Recognition of a Molybdopterin Synthase Sulfur Carrier by a Nanobody

A surface that sets aromatic rings beside amides and charged groups poses a double problem. A binder must cover the rings with nonpolar side chains of matching shape, while offering partners to the polar atoms that it cuts off from water. The sulfur carrier subunit of molybdopterin synthase from Pseudomonadota presents such a surface, and the binder here is a nanobody of 113 residues. All structures and outcomes are computed, with a model's assessment of the interface standing in for any measurement of binding.

Target sequence: MSKPITLLYFAWLRERIGLAHEEIVLPDDVDTVEALIGYLRARGPRYAEALRPHETIRCAINQDFVEAGSRIHANDEVAFFPPVTGG

Starting nanobody: DVQLQASGGGSVQAGGSLRLSCVASQNVSDFLMVGWYRQVPGSQRERVALIFQTDTIFAGSVEGRFTISRDNAKNSIYLQMNNLKPEDSAVYYCRAMLRTSYWGQGTQVTVSS

Structure prediction before any mutation:
């Protein structure tokens, strides 16, 4: 079953990928944040460079910070951020 | 607990402008991300505009007509809405994120043709 999702990219992720946001339809077997990152990295060199191993990138689903094992559902908004710098 | 107070809604003729304000109970600069959503009865809330640091994202339907800003001195988040259309009629909600996100109460915007 296909999963339409919205992707948001911020800061240097946005610059490296060349998009601020996009809507895509995920295959059923891409059901976690970790799987999504792998899927996106396979799309091309700009994605692969921007989405290096997840320990340097933070992810939120529907504006709640999540871990790599968190599940993605249809119509989720998945945001990727550089490491949070504040205090 | 984070409190957000949204205001500035009202009725306006098509082509008009409105400015929505959202006052936060803590420093706006503390939030990772802030933005505005809107909801028409019977529909899910949809993203209108977001700010992360200096990056902004707008819904395609409002791009070029709306701008979003924050004013750290007034602890406020603004949505400037220009060239309003009847399809912009909705309840508008501000939202701010720390570890998780918080919602303000809505403010009604009604655009008549």
């Amino acid at each position: 079953m296909s999963k339409p999702i919205t992707l948001l990219y911020f800061a240097w992720l946005r610059e490296r990928i060349g998009l601020a946001h996009e809507e895509i339809v995920l295959p059923d077997d891409v059901d976690t944040v970790e799987a999504l990152i792998g899927y996106l990295r396979a799309r091309g060199p700009r994605y692969a460079e921007a989405l290096r191993p997840h320990e340097t990138i933070r992810c939120a689903i529907n504006q709640d910070f999540v871990e790599a094992g968190s599940r993605i559902h249809a119509n989720d908004e998945v945001a990727f951020f550089p490491p949070v710098t504040g205090g | 607990d984070v409190q957000l107070q949204a205001s500035g809604g009202g009725s306006v003729q098509a082509g008009g402008s409105l400015r929505l304000s959202c006052v936060a109970s803590q420093n706006v600069s503390d939030f990772l991300m802030v933005g505005w959503y809107r909801q028409v009865p019977g529909s899910q809330r949809e993203r209108v505009a977001l700010i992360f640091q200096t990056d902004t994202i707008f819904a395609g339907s409002v791009e070029g007509r709306f701008t979003i800003s924050r004013d750290n001195a007034k602890n406020s988040i603004y949505l400037q809405m220009n060239n309003l259309k009847p399809e912009d009629s909705a309840v508008y909600y501000c939202r701010a994120m720390l570890r998780t996100s918080y919602w303000g109460q809505g403010t009604q915007v009604t655009v008549s043709s």

Residues are numbered sequentially along each chain, without an antibody numbering scheme. The target offers F10 and F81 on its strands, a loop running through Q63, D64 and F65, and charges at R14 on a helix and E77 on a strand. The nanobody meets them with all three complementarity-determining regions (CDRs) and part of its framework. Each variant is made from, and compared with, the baseline, which is the best design so far and at first the starting nanobody.

1. F52I replaces a CDR2 phenylalanine that packs against the target's F10, F81 and P82. Predicted binding is much weaker, and the baseline stands. The variant has no reliable modelled pose, so its contacts are unknown. Isoleucine is also hydrophobic, which suggests that this cluster of rings needs the reach and flat face of an aromatic partner.

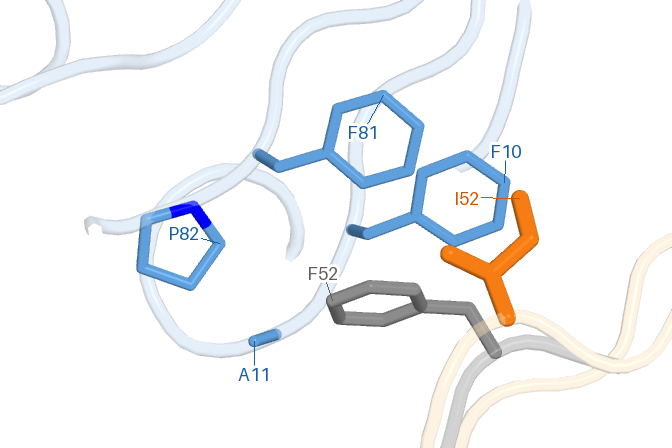
F52I, laid onto the baseline pose beside F10, A11, F81 and P82, with the old side chain in gray, the new one in orange and target residues in blue. These views use one predicted model apiece and draw its polar contacts as dashes; the text goes by what most predictions agree on, which may be fewer bonds.

2. Q53D puts an acid at the next CDR2 position, where glutamine only grazes the target's A11. The substitution is predicted to be very harmful and is dropped. No dependable pose emerges, and so light an original contact does not explain the loss. A short, charged side chain may be costly to desolvate here, or may disturb the loop.

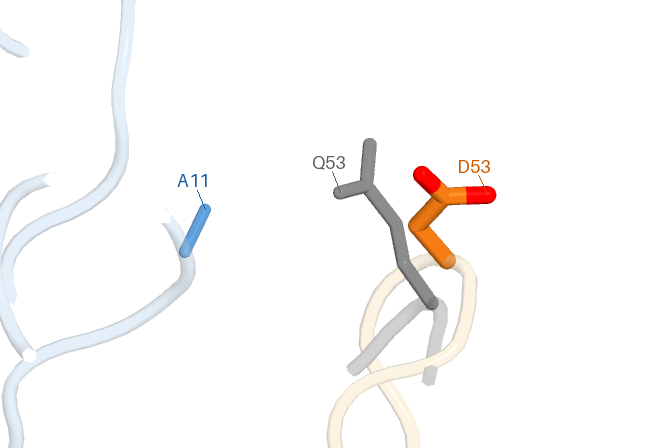
Q53D near the target's A11.

3. R99G removes the side chain of a CDR3 residue that forms a backbone-to-backbone hydrogen bond with the target's F65. Predicted binding is weaker, so arginine stays. The model cannot place this variant with confidence. Glycine has the backbone atoms needed for the bond, but its flexibility may make the loop harder to hold in position.

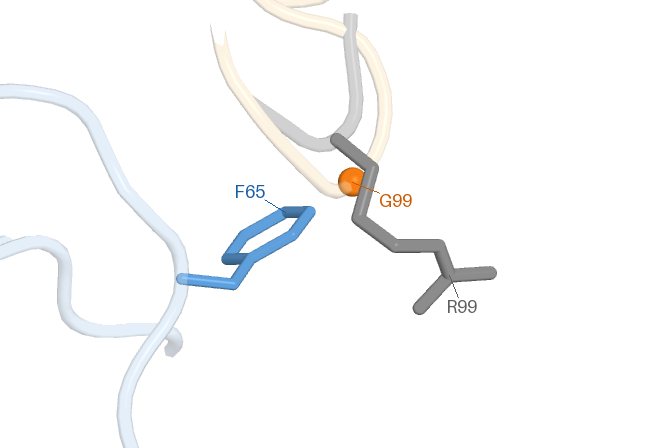
R99G beside the target's F65.

4. Q53D and R99G are now combined with T100S. In the baseline, Q53 brushes the target's A11, R99 bonds to the F65 backbone, and T100 in CDR3 hydrogen-bonds to the target's D64. The combination is predicted to be harmful and is set aside. Its pose is uncertain, and the effect of T100S cannot be separated from the rest. The loss is smaller than with Q53D alone, a warning against simply adding up the effects of substitutions.

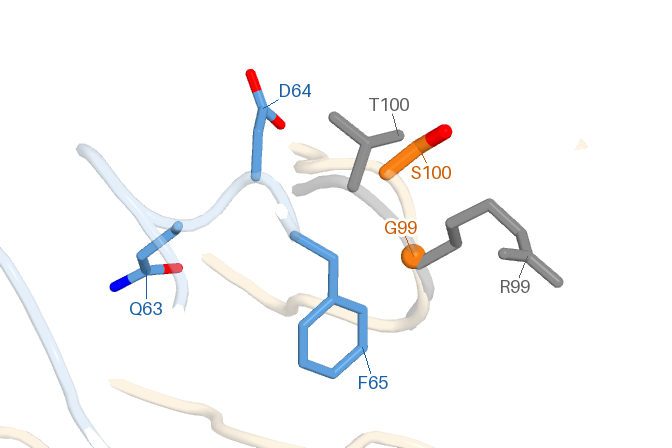
R99G and T100S, laid onto the baseline pose beside the target's Q63, D64 and F65.

5. R99I places a branched hydrocarbon on the residue whose backbone pairs with the target's F65. Predicted binding falls sharply, leaving the baseline unchanged. There is no trustworthy pose to inspect. Restoring bulk evidently does not suffice, and the length, flexibility or charge of arginine may be what suits this position.

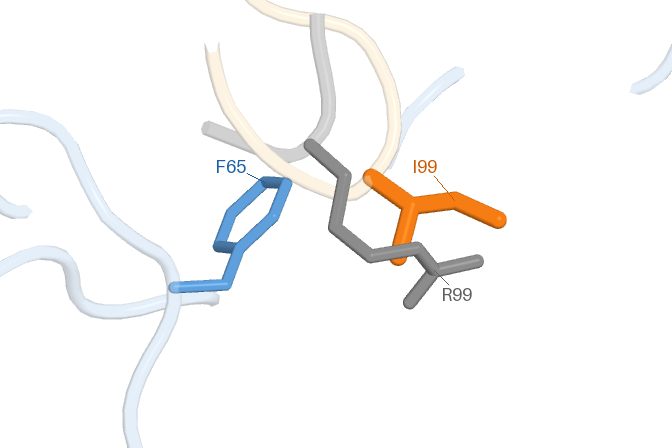
R99I next to the target's F65.

6. I57L exchanges one isomer for another in CDR2, where isoleucine packs against the target's L8, F10, A20 and H21. The exchange is predicted to be harmless but brings no clear gain, and isoleucine is retained. Leucine keeps contact with A20 and H21 while giving up L8 and F10. This patch appears to tolerate some variation in aliphatic shape.

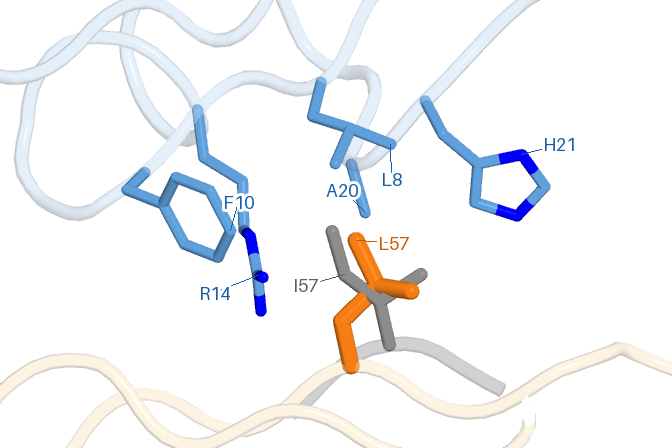
I57L among the target's L8, F10, R14, A20 and H21.

7. L50R introduces a long, positive side chain in CDR2, in place of a leucine that lightly touches the target's L8 and Q63. The result is much weaker predicted binding, and the variant is discarded. No convincing complex is modelled. Leucine may occupy a sheltered space where arginine can neither fit nor keep its charge solvated.

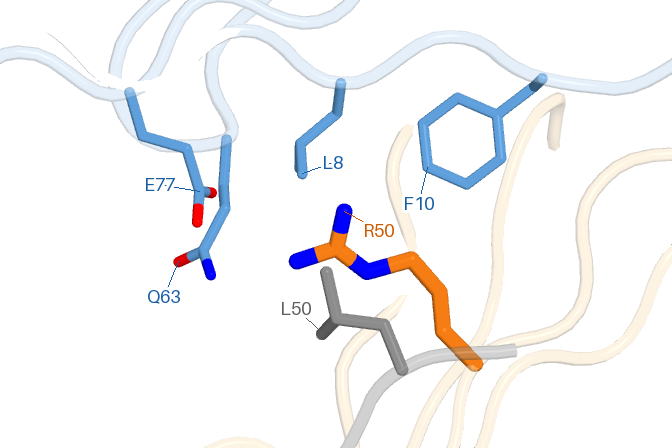
L50R with the target's L8, F10, Q63 and E77.

8. L32Q, F52G and S101T alter all three CDRs. L32 in CDR1 packs on the target's F65 and F81, F52 on F10, F81 and P82, and S101 in CDR3 on Q63. Together the substitutions are predicted to be very harmful, and none is kept. The pose is unresolved and no single substitution can be blamed, although stripping hydrophobic cover from the target's rings is a plausible cause, consistent with F52I.

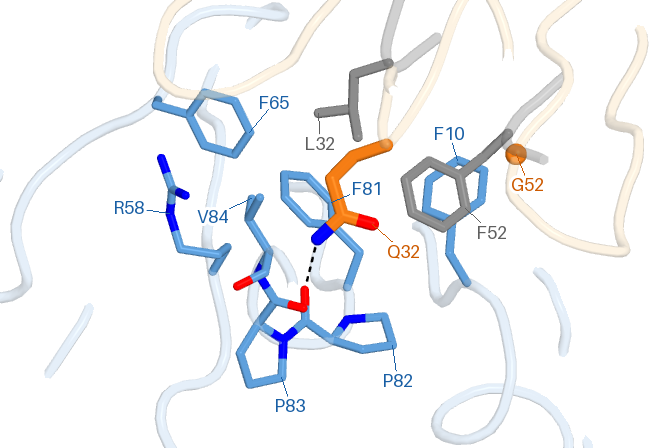
L32Q and F52G facing the target's F10, R58, F65, F81, P82, P83 and V84.

9. R99F sets an aromatic ring on the CDR3 residue that hydrogen-bonds to the backbone of the target's F65. Predicted binding is far weaker, and the baseline holds. Again the model finds no settled pose. A nearby target ring is thus no guarantee of useful stacking. Since phenylalanine, unlike isoleucine, is unbranched at the beta carbon, such branching cannot alone explain the losses here.

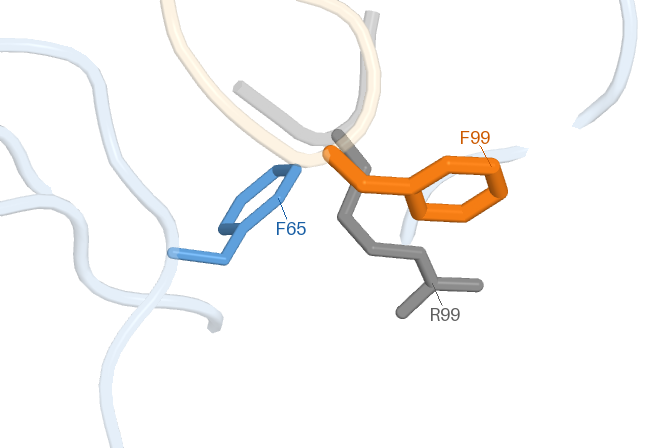
R99F alongside the target's F65.

10. L32V shortens the CDR1 side chain that packs against the target's F65 and F81. This substitution is predicted to be helpful, and the variant becomes the baseline. Valine still packs on F65 but no longer on F81, and the binder's M97 loses its packing on the target's D64. These contacts do not account for the gain. The smaller residue may let neighbouring parts of the interface settle more comfortably.

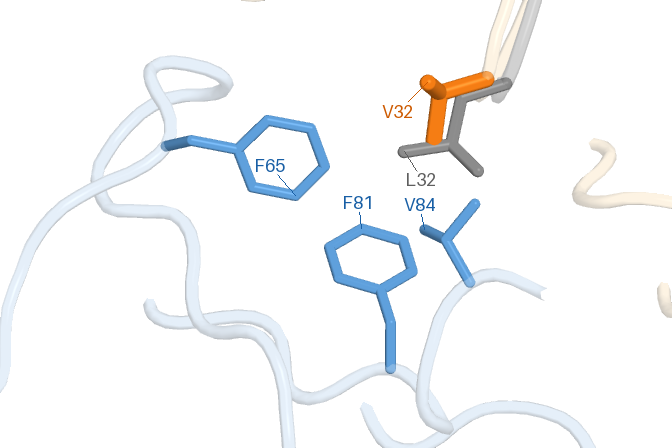
L32V beside the target's F65, F81 and V84.

11. D55E in CDR2 is joined by R95Q and L98R in CDR3. In the current baseline, D55 packs on the target's F10 and R14, hydrogen-bonds to the A11 backbone and forms a salt bridge with R14. R95 bonds to the target's N62 backbone and packs on Q63, while L98 just brushes F65. Predicted binding is stronger, and all three substitutions are carried forward. E55 preserves the contacts of aspartate, Q95 packs on Q63 and hydrogen-bonds to it in place of N62, and R98 remains peripheral. Elsewhere in the binder, V32 gains packing on F81, and framework Y37 gains packing on Q63 and a hydrogen bond to E77. M33 loses its packing on Q63, T100 its bond to D64, and S101 its backbone pairing with Q63. The rearranged polar network may fit better, but the credit belongs to the set as a whole.

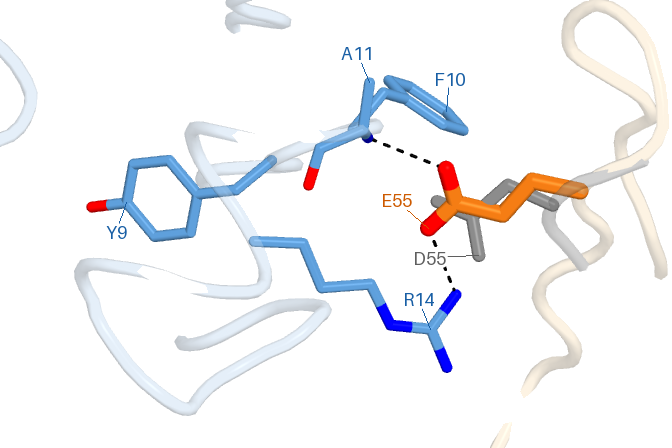
D55E with the target's Y9, F10, A11 and R14.

12. R99T puts a small polar residue where arginine now packs on the target's F65 as well as bonding to its backbone. The change is predicted to be very harmful and is not adopted. Threonine keeps the backbone bond but loses the packing, and the binder's V32 loses contact with F81. The backbone bond alone is therefore not enough. Arginine may lay its long chain against F65 while keeping its charged tip in water, a combination that glycine, isoleucine, phenylalanine and threonine all lack.

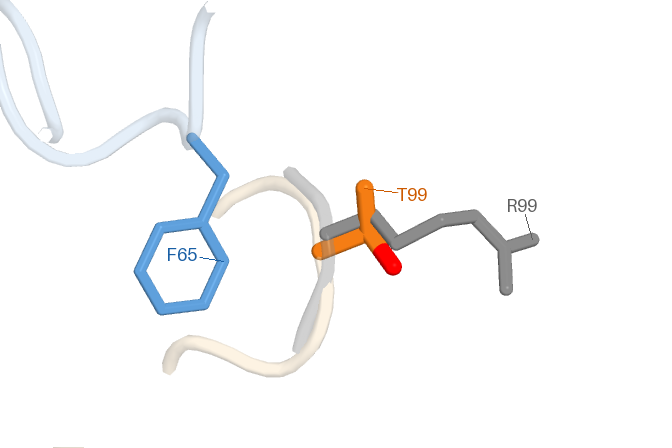
R99T at the target's F65.

13. V32L restores the original CDR1 leucine, replacing a valine that now packs on the target's F65, F81 and V84. Predicted binding is weaker, so valine remains. Leucine contacts F65 and F81 but not V84. The preference for valine holds in two sequence backgrounds, which suggests that compact shape matters more here than extra hydrocarbon.

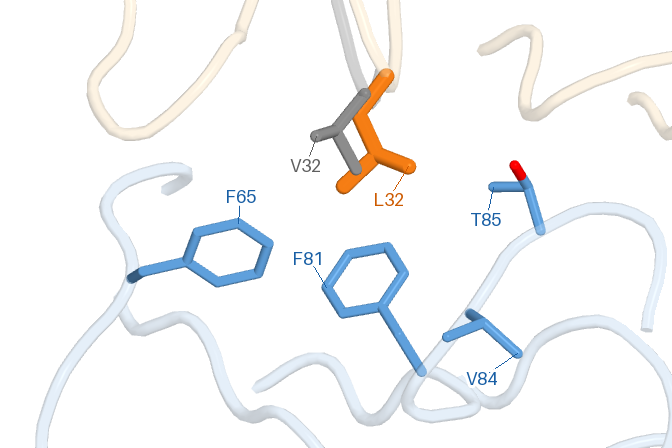
V32L among the target's F65, F81, V84 and T85.

14. S101G removes a CDR3 side chain. The serine packs on the target's Q63 and hydrogen-bonds to its backbone, while its own backbone bonds to D64. The substitution is predicted to be helpful and enters the baseline. Glycine keeps the bond to D64 and pairs with Q63 backbone to backbone. In the framework, W103 gains packing on the target's Q63, and R47 on H21. The absence of a side chain probably lets the two main chains approach at a better angle or distance.

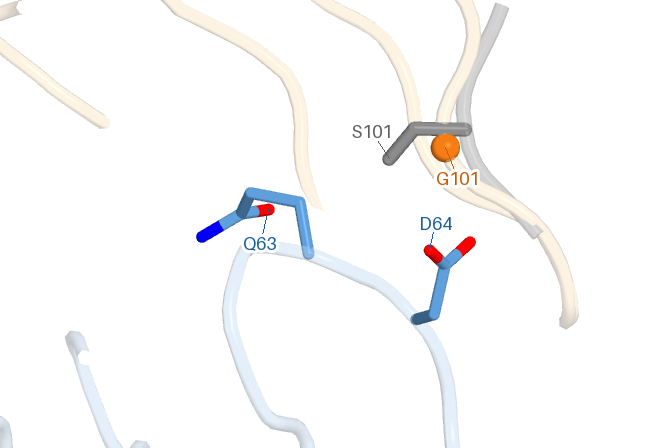
S101G against the target's Q63 and D64.

15. L50V shortens the CDR2 leucine, which makes only glancing contact with the target's L8, F10 and Q63. Predicted binding weakens, and leucine is kept. Valine packs on F10, while the binder's I57 gains packing on A20 and H21, and T100 on D64. However, R47 loses its packing on H21, and M97 on D64. These trades give no clear explanation. Taken with L50R, the result suggests that position 50 needs a nonpolar filler of about leucine's size.

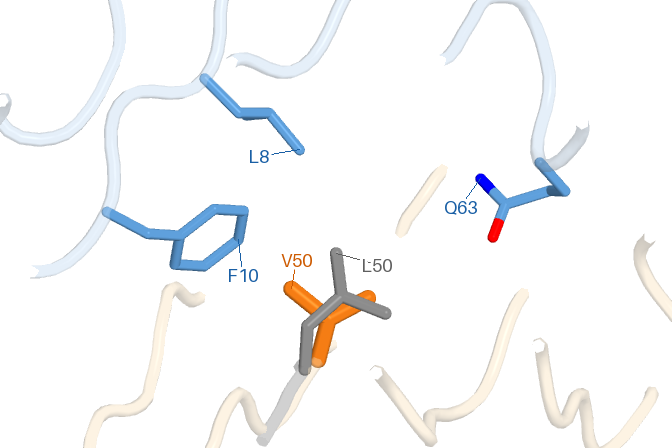
L50V near the target's L8, F10 and Q63.

16. S29F in CDR1 accompanies M97G and G101A in CDR3. S29 scarcely touches the target's G87, M97 packs across A60, Q63, D64, F65 and F81, and G101 bonds through its backbone to Q63 and D64. Predicted binding is much weaker, and the baseline is unchanged. No reliable pose is available. Removing methionine could leave a cavity, and alanine could crowd the backbone pairing, but neither these effects nor that of S29F is isolated.

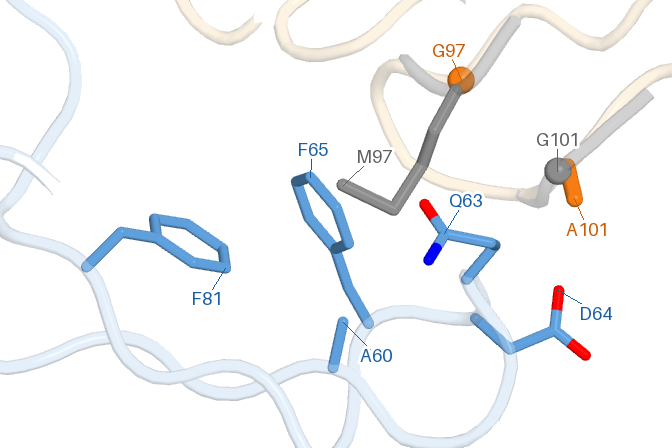
M97G and G101A with the target's A60, Q63, D64, F65 and F81.

17. E55A trims to a methyl group the CDR2 glutamate that packs on the target's F10 and R14, bonds to the A11 backbone and forms a salt bridge with R14. It is predicted to be very harmful, so glutamate stays. Alanine makes no persistent target contact, while the binder's V32 loses packing on F81, and M97 on D64. The carboxylate, whether on aspartate or glutamate, probably anchors this side of the interface by engaging a charge and a backbone donor at once.

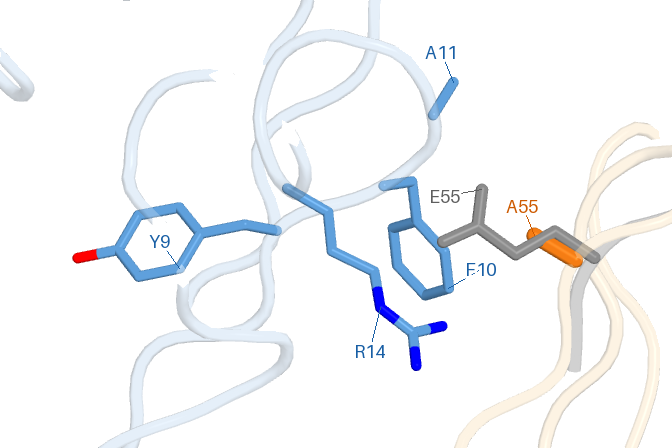
E55A beside the target's Y9, F10, A11 and R14.

The best design overall is variant 14, which carries L32V, D55E, R95Q, L98R and S101G. Its predicted binding is much stronger than that of the starting nanobody, and its interface is modelled with confidence.

Final nanobody: DVQLQASGGGSVQAGGSLRLSCVASQNVSDFVMVGWYRQVPGSQRERVALIFQTETIFAGSVEGRFTISRDNAKNSIYLQMNNLKPEDSAVYYCQAMRRTGYWGQGTQVTVSS

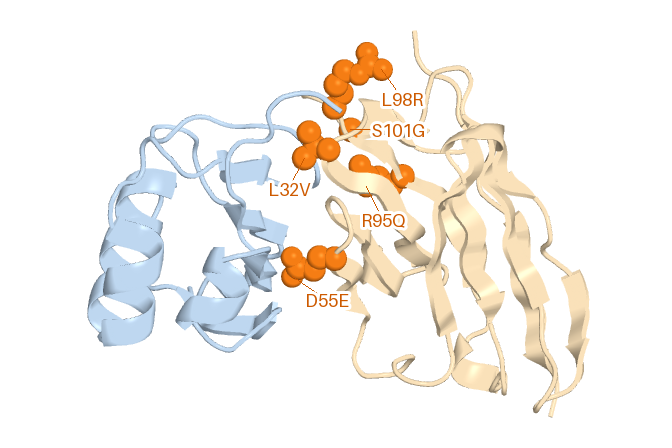
The final complex, with the target in pale blue, the binder in pale orange and the side chains that differ from the start as orange spheres.

The predictions favor a binder that covers the target's F10, F65 and F81 with well-fitted hydrophobic groups: phenylalanine at binder position 52, compact valine at 32 and leucine at 50, with isoleucine or leucine acceptable at 57. The binder's M33 and M97 complete this cover in the model, although neither is varied alone.

Around that core, the predictions favor an acid at binder position 55 to meet the target's R14 and A11 backbone. Along the target's Q63 to F65 loop, they favor backbone pairing through arginine at 99 and glycine at 101. Glutamine at 95 and arginine at 98 are supported only as a set with E55, and the framework's Y37 and R47 supply modelled, unvaried partners for the target's E77. The changes to avoid, on these predictions, are loss of the ring at 52 or the acid at 55, aspartate at 53, arginine or valine at 50, and replacement of R99 by a small or purely hydrophobic residue.